# Editing a nanobody against a Xanthomonas lytic transglycosylase domain-containing protein

Target sequence: MLLEFMDLAQQCAPTVAPQTMAALVQVESGFNPYAVGVVDGRLARQPVNLEEAVATAQQLEAGGWNFSLGIAQVNRHNLPKYKLTYAQAFDACANLRVGRD

Starting nanobody (both chains numbered sequentially): QVQLQESGGGLVQAGGSLRLSCAASGHTFSIYNVGWFRQAPGKEREFVGAINWSDGSTSYADSVKDRFTISRDNAKNTVYLEMNNLKPEDTAVYYCAALFAERSRGSSEILLIYWGQGTQVTVSS

The two are predicted to dock like this:
């Protein structure tokens, strides 16, 4: 599992040492690709799959919340800059690529 | 315990109209918004639209924009989805979901999302 993450990190965010990325991801999401972090709040329960994660993000947006998505906790306001949908933002590779910013 | 119950689904011919209701019951918190989602056979659940509880503003998926309207009745804790000019591709189970807040100590809100059981809409050609 950690070795699989190291390979993913090397492929998707090669400008950051895989060990550094692993430490960041552990702190940000605990390696949960469906994690949703809410600014000034928290979810009582985290999504457990992609469909639930996307629906959660859409509900939070409609409610006027600011939140971060995925394994590296990319902020929702950065998604248009990288032309990512919510579904794409929860993809671990895309998330890691963007999340180094 | 909060429950959401959808109603108003059924069979309708293409071009027709239906109004769905989503009624909240049980111990309720402050509602932030209510969203409508749908799931067609063999497809992923997709966003249809939502209404913000504080200002009544609405948002819609492009596929239903200008055909569907979301409204609310605060006194009844009920949200409506008015569906007009229905097409066979609107056939799905329709779910409502509500975002609630529970007051917590400090500056943080604890957010809960509750889902209804769904109501079937079938649009025949």
């Amino acid at each position: 599992m950690l070795l699989e993450f190291m390979d993913l990190a090397q492929q998707c965010a090669p400008t950051v040492a895989p060990q550094t990325m692993a430490a960041l991801v552990q702190v940000e999401s605990g390696f949960n690709p469906y994690a949703v972090g809410v600014v000034d709040g928290r979810l009582a329960r985290q999504p457990v799959n992609l469909e639930e994660a996307v629906a959660t993000a859409q509900q939070l947006e409609a409610g006027g919340w600011n939140f971060s998505l995925g394994i590296a906790q990319v902020n929702r306001h950065n998604l248009p800059k990288y032309k990512l949908t919510y579904a794409q933002a929860f993809d671990a590779c895309a998330n890691l690529r963007v999340g180094r910013d | 315990q909060v429950q959401l119950q959808e109603s108003g689904g059924g069979l309708v011919q293409a071009g027709g109209s239906l109004r769905l209701s989503c009624a909240a019951s049980g111990h309720t918190f402050s509602i932030y918004n209510v969203g409508w989602f749908r799931q067609a056979p063999g497809k992923e659940r997709e966003f249809v639209g939502a209404i913000n509880w504080s200002d009544g503003s609405t948002s819609y998926a492009d596929s239903v924009k200008d055909r569907f309207t979301i409204s609310r009745d605060n006194a009844k804790n009920t949200v409506y989805l008015e569906m007009n000019n229905l097409k066979p591709e609107d056939t799905a189970v329709y779910y409502c979901a509500a975002l609630f807040a529970e007051r917590s100590r400090g500056s943080s809100e604890i957010l809960l999302i509750y889902w209804g059981q769904g109501t079937q809409v079938t649009v025949s050609s």

All structures and effects here come from computation, and none was measured by experiment.

## N33F + L99Y + I110Y

The binder's Asn33 hydrogen-bonds to the backbone of target Gln59, while Leu99 rests on target Leu60 and Ile110 on target Arg42 and Ala44. What if all three become aromatic?

Result: The mutant is far inferior to the starting design by the score. No reliable pose emerges. The rings may crowd the interface, but none can be blamed individually.

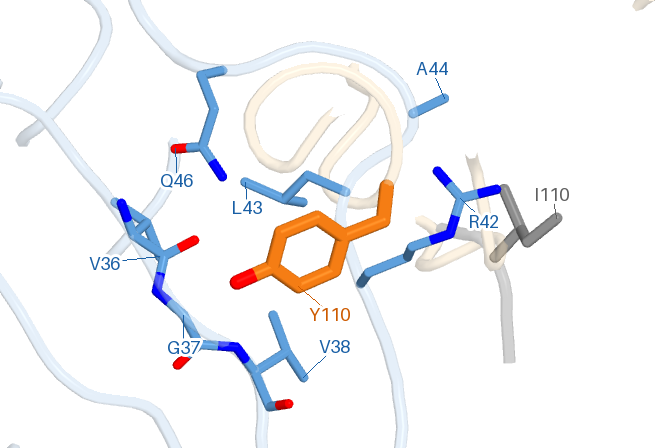
I110Y, laid onto the starting pose, near target Arg42, Leu43 and Ala44, with the old side chain gray, the new orange and the target blue. Only one of the repeated predictions is pictured each time, with dashes for its possible hydrogen bonds; the text goes by what most predictions agree on, which may be fewer bonds.

## L99M + E109H + L111F

In CDR3, Leu99 touches target Leu60, Glu109 touches target Trp65, and Leu111 nestles against target Val38, Leu43 and Trp65. How do methionine, histidine and phenylalanine compare?

Result: Together they are predicted to be harmful. Met99 adds target Gln59, and positions 109 and 111 keep their backbone hydrogen bonds. Phe111 loses target Leu43, possibly a sign of poorer fit.

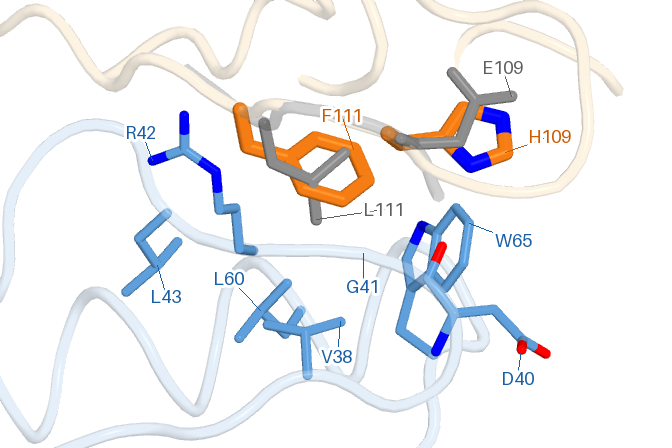
L111F and E109H with target Val38, Asp40, Leu43 and Trp65.

## E109Y + I110L + I113L

Glu109 pairs its backbone with target Asp40 and Arg42 and leans on target Trp65. Ile110 meets target Arg42 and Ala44, and Ile113 target Thr56. What do a tyrosine and two leucines do?

Result: This mutant is superior by the score and becomes the best design so far, carrying all three edits forward. The contacts persist, and Leu113 also reaches target Gln59. Tyrosine may suit the tryptophan better and removes a negative charge near Asp40, though the credit cannot be divided.

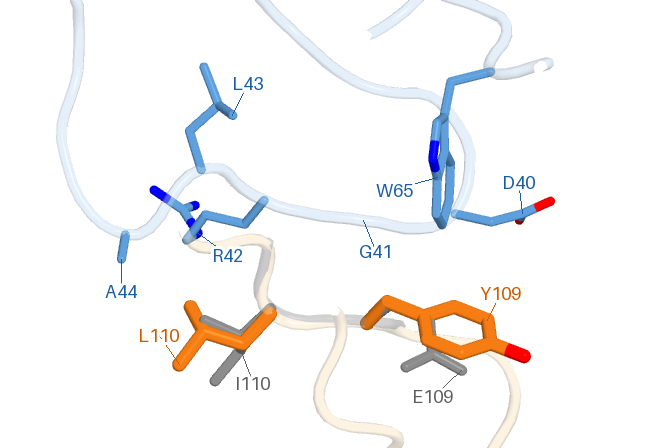
E109Y and I110L with target Asp40, Arg42, Ala44 and Trp65.

## G35D + N52L + L113Y

Binder Gly35 makes a backbone hydrogen bond to target Gln59, Asn52 grazes target Ala62 and Gly63, and Leu113 lies on target Thr56 and Gln59. What follows from aspartate, leucine and tyrosine here?

Result: The predicted harm is large, and the binder finds no convincing placement. Added bulk at 35 or 113 could obstruct the approach to Gln59.

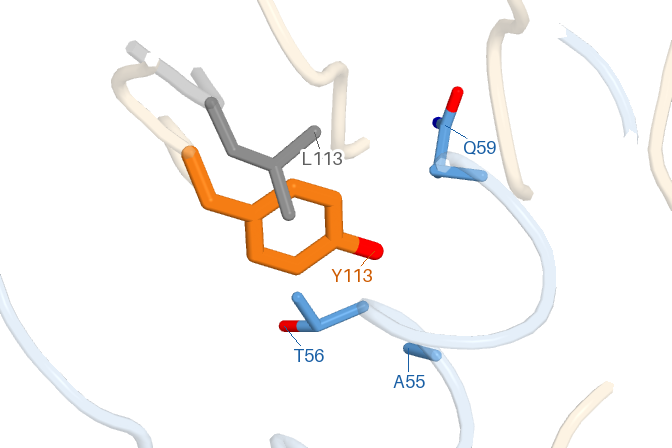
L113Y with target Ala55, Thr56 and Gln59.

## L111F

Binder Leu111 sits among target Val38, Leu43 and Trp65. How does phenylalanine fare on its own?

Result: By the score, it is far inferior to the best design so far. The ring keeps those neighbours and the backbone bonds, and adds target Gly41. The contacts do not explain the drop; perhaps a flat ring fits this hydrophobic patch less well than a branched chain.

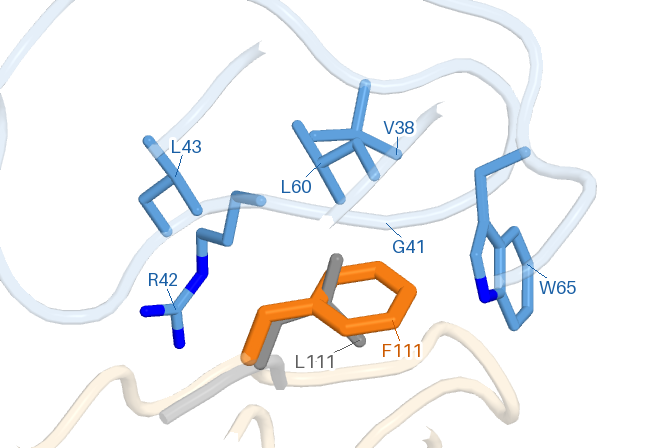
L111F with target Val38, Gly41, Leu43 and Trp65.

## G35Y

Gly35 in CDR1 bonds to target Gln59 through its backbone. What happens when it gains a tyrosine side chain?

Result: The edit is predicted to be harmful. Tyr35 touches target Gln59 and Ala62, and the framework gains contacts. However, the backbone bond goes, binder Tyr32 leaves target Gly63 and Trp65, and binder Asn33 loses its bond to Gln59. The ring probably pushes CDR1 away.

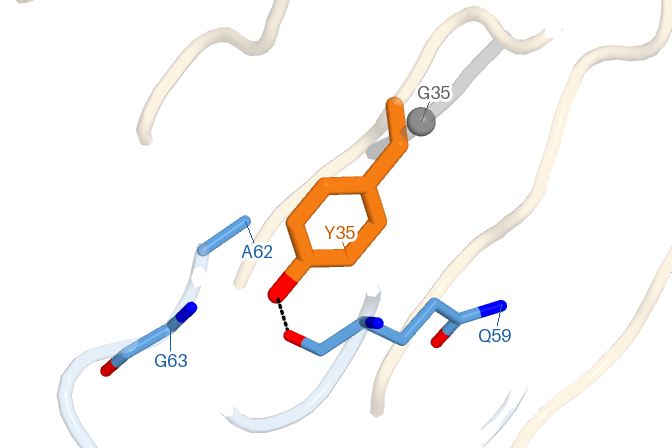
G35Y with target Gln59, Ala62 and Gly63.

## S59I + L99F + Y109F

Binder Ser59 only brushes target Ala62, Leu99 skims target Gln59, Leu60 and Trp65, and Tyr109 lies against Trp65. What does more hydrophobicity at these positions do?

Result: The mutant is inferior by the score. Ile59 settles on Ala62, Phe99 meets target Leu43, Gln59 and Leu60, and Phe109 keeps tyrosine's contacts. Binder Leu113 loses Gln59, so the new packing may disturb the old.

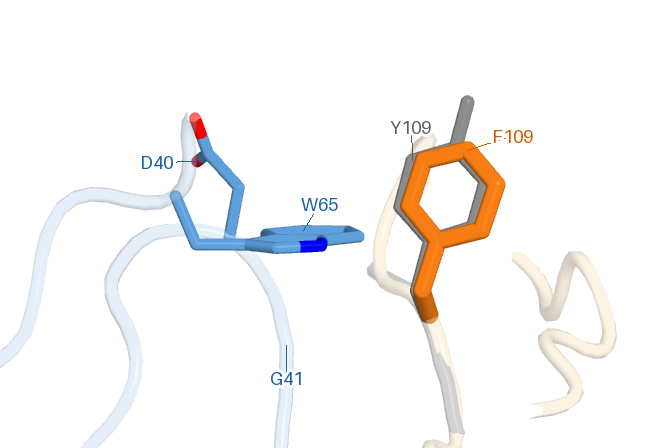
Y109F with target Asp40, Gly41 and Trp65.

## Y32F

Tyr32 in CDR1 rests on target Gly63 and Trp65. Does its hydroxyl matter?

Result: Removing it is predicted to be harmless, but offers no clear gain, so tyrosine stays. Phe32 touches the same residues, suggesting that the ring does most of the work.

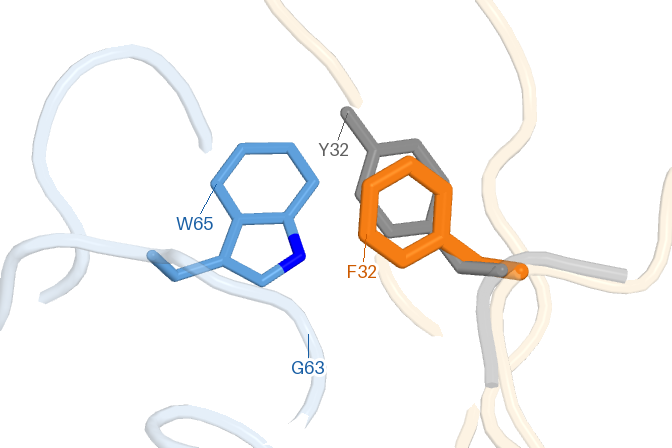
Y32F with target Gly63 and Trp65.

## L99K

Binder Leu99 makes only light contact with target Gln59, Leu60 and Trp65. What does lysine do there?

Result: This single edit is predicted to be very harmful, leaving no dependable pose. A charge beside leucine and tryptophan would probably lose water without finding a partner.

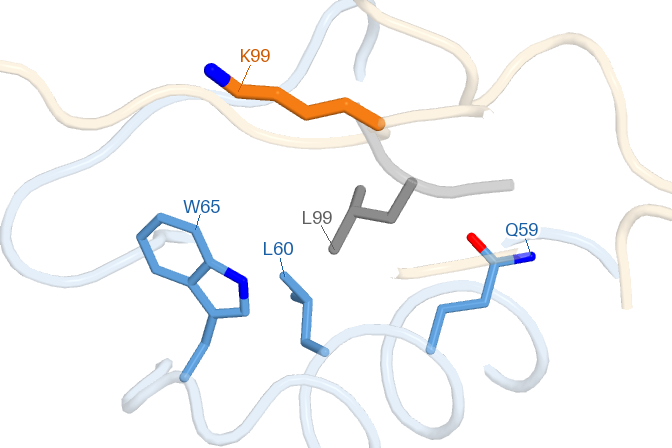
L99K with target Gln59, Leu60 and Trp65.

## N52R

Asn52 in CDR2 lies just within reach of target Ala62 and Gly63. How does the longer arginine compare?

Result: Arginine is predicted to be helpful and joins the best design so far. It hydrogen-bonds to the backbone of Ala62. Carbonyls at the end of a helix are often free, and arginine's length and charge plausibly suit them.

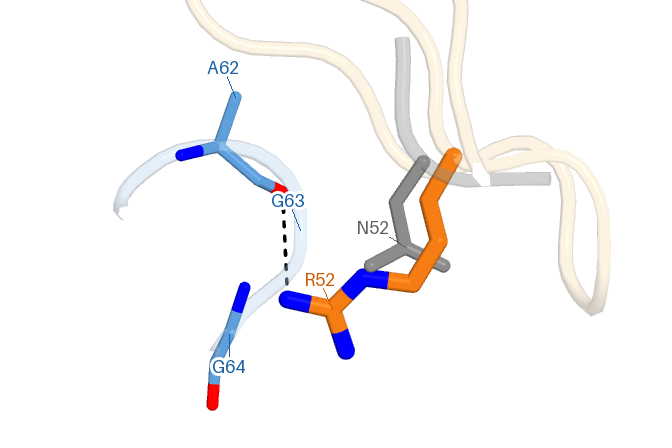
N52R with target Ala62, Gly63 and Gly64.

## N33R + S59R + L113P

Binder Asn33 now bonds to both the backbone and side chain of target Gln59. Binder Ser59 grazes target Ala62, and Leu113 covers target Thr56 and Gln59. What about two arginines and a proline?

Result: The score marks this mutant as far inferior, and its placement is uncertain. Losing asparagine's compact bonding geometry or constraining CDR3 with proline could each contribute.

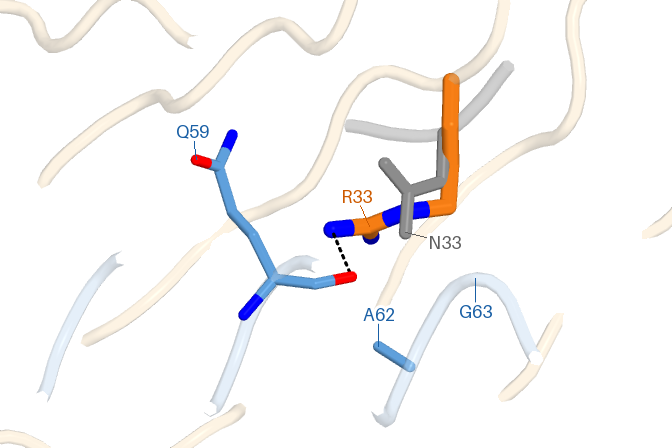
N33R with target Gln59, Ala62 and Gly63.

## L111F

With binder Arg52 in place, Leu111 contacts target Val38, Arg42, Leu43 and Trp65. How does phenylalanine behave in this background?

Result: Again, the predicted harm is large. Phe111 keeps the backbone bonds and trades packing on Arg42 for target Leu60. The repeated outcome suggests that shape matters here, beyond hydrophobicity.

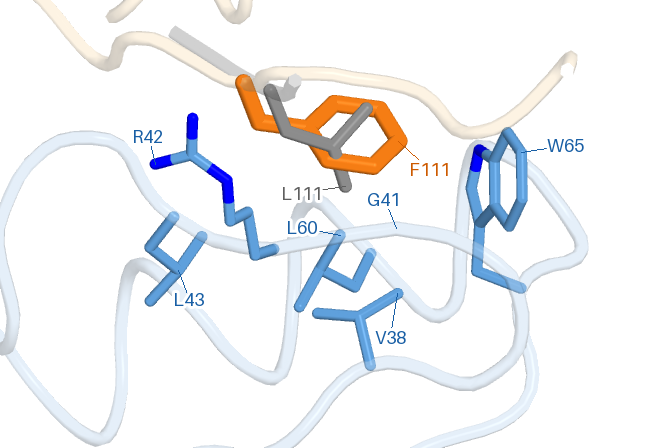
L111F with target Val38, Leu43, Leu60 and Trp65.

## A50G + Y109H + L110P

Binder Ala50 hardly reaches target Ala62. Tyr109 rests on target Trp65 and Leu110 on target Arg42 and Ala44, in the CDR3 stretch that pairs with the target's backbone. What do glycine, histidine and proline bring?

Result: The combination is far inferior by the score and yields no trustworthy pose. Proline may distort the paired stretch, although it is not tested alone.

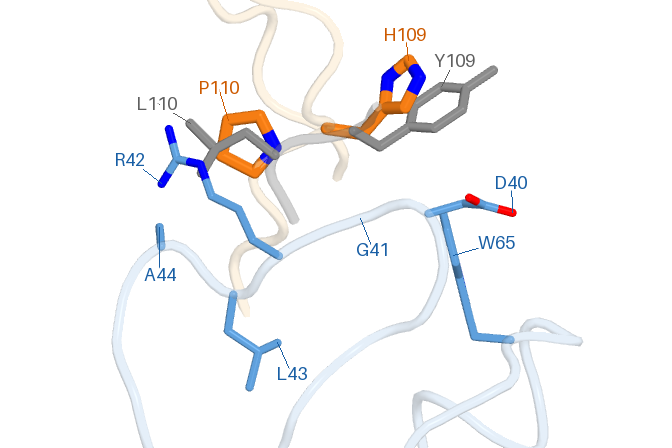
Y109H and L110P with target Asp40, Arg42, Ala44 and Trp65.

## G35E + S104T + L111R

Binder Gly35 now only grazes target Gln59, Ser104 has no lasting target contact, and Leu111 occupies the patch around target Val38, Leu43 and Trp65. What comes of two charges and a threonine?

Result: These edits are predicted to be strongly harmful, with no settled pose. Arginine in the hydrophobic patch and glutamate in glycine's small space are both plausible causes.

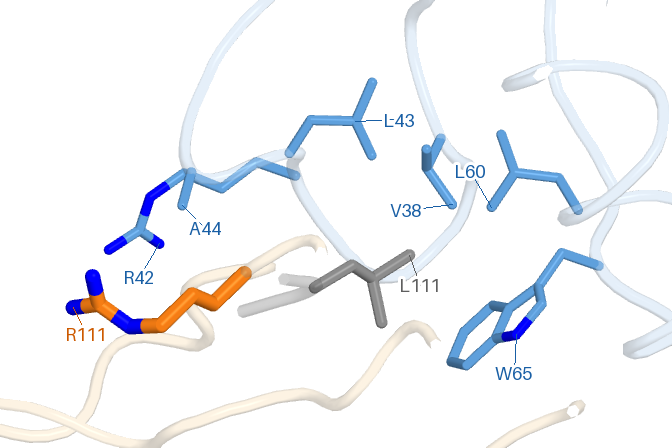
L111R, laid onto the earlier design's pose, with target Val38, Leu43, Leu60 and Trp65.

## L112D

Leu112 in CDR3 touches target Ala44. What happens if it becomes an aspartate?

Result: Aspartate is superior by the score and is carried into the best design so far. It keeps Ala44 and forms a salt bridge with target Arg45, the likely source of the gain. Binder Asn33 adds a backbone bond to target Gln59, while binder Arg52 loses its bond to target Ala62.

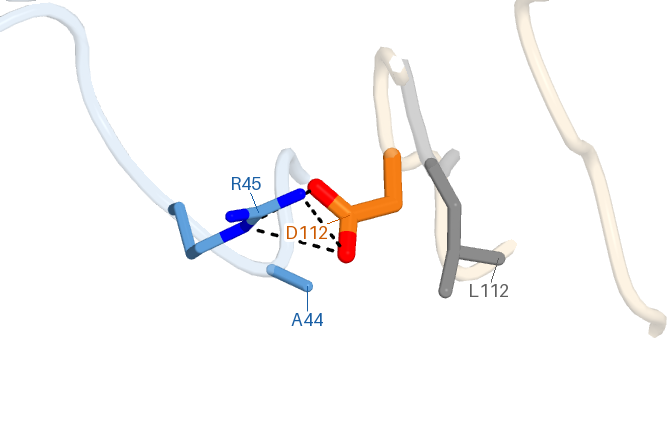
L112D with target Ala44 and Arg45.

## S107M + L111F + L113I

Binder Ser107 brushes target Asp40, and Leu111 contacts target Val38, Leu43 and Trp65. Leu113 lies on target Thr56 and Gln59 and makes a backbone bond to target Arg45. How do methionine, phenylalanine and isoleucine compare?

Result: The set is predicted to be harmful. Met107 finds no stable partner, Ile113 loses the backbone bond, and Phe111 adds target Gly41 and Leu60. Binder Arg52 regains its bond, but binder Tyr32 and Asn33 lose some of theirs. Given its earlier results, Phe111 is a likely contributor.

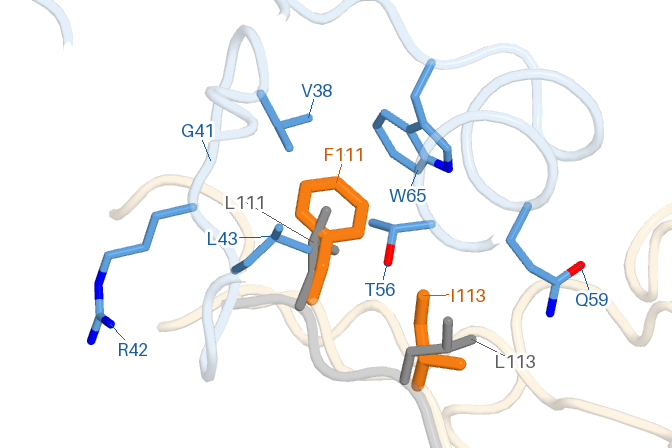
L111F and L113I with target Val38, Leu43, Thr56, Gln59 and Trp65.

## Y114H

Binder Tyr114 makes glancing contact with target Arg45. Does histidine change anything?

Result: The score is essentially unchanged, and tyrosine stays. His114 has no consistent target contact, so this position probably contributes little.

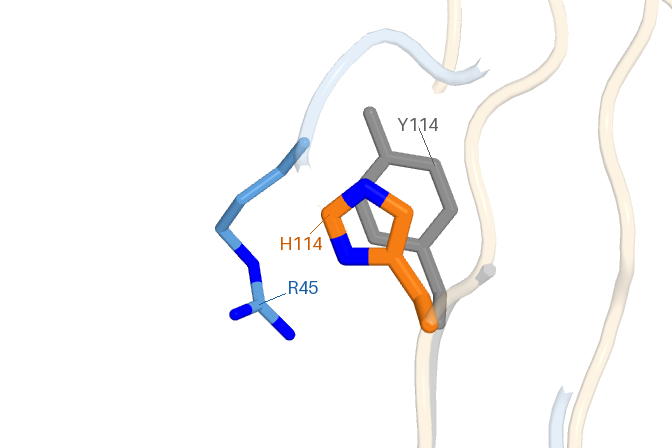
Y114H with target Arg45.

## A97K

Binder Ala97 hydrogen-bonds through its backbone to target Gln59. What does a lysine side chain do here?

Result: It is predicted to be harmless, with no clear benefit, and is not kept. Lys97 retains the bond, packs against Gln59 and forms a salt bridge with target Glu52, while binder Asn33 loses its packing on Gln59. That loss, or the cost of stripping water from lysine, may offset the bridge.

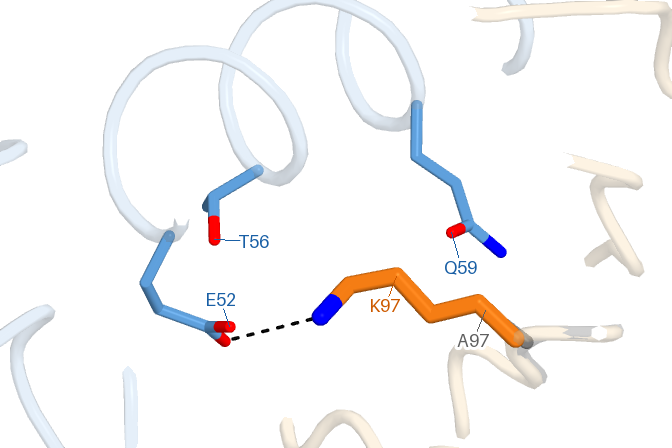
A97K with target Glu52, Thr56 and Gln59.

## The overall best design

The best design carries N52R + E109Y + I110L + L112D + I113L. It is far superior to the start by the score, and its interface is predicted with confidence.

Final sequence: QVQLQESGGGLVQAGGSLRLSCAASGHTFSIYNVGWFRQAPGKEREFVGAIRWSDGSTSYADSVKDRFTISRDNAKNTVYLEMNNLKPEDTAVYYCAALFAERSRGSSYLLDLYWGQGTQVTVSS

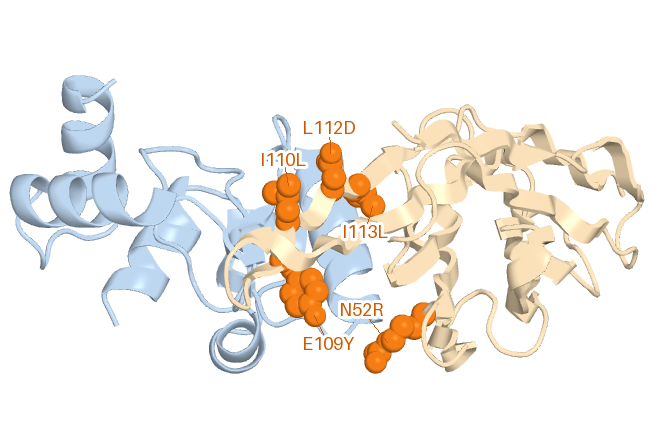
The final complex, with the target pale blue, the binder pale orange and the changed side chains as orange spheres.

## What does this target want from a binder?

The predictions favor a CDR3 whose residues 109 and 111 pair backbone to backbone with target Asp40, Arg42 and Ala44. Along that stretch, they favor leucine at 111 against target Val38, Leu43 and Trp65, and aspartate at 112 facing target Arg45. Tyr109, Leu110 and Leu113 are favored as a group.

Target Gln59 is a second anchor, held by binder Asn33 and the backbone of Ala97, with Leu99 and Leu113 packed alongside. Nearby, either tyrosine or phenylalanine serves at binder position 32, glycine is preferred at 35, and arginine is favored at 52, although its hydrogen bond comes and goes. Framework Phe37, Phe47 and Trp115 cover target Ala55 and Gln58, and binder Arg45 pairs with target Glu51.

The predictions argue against phenylalanine at 111, lysine at 99 and tyrosine at 35. Proline at 110 or 113, arginine at 111 and acids at 35 are suspect, but appear only in combinations. Extra contacts, even a salt bridge, do not guarantee better predicted binding.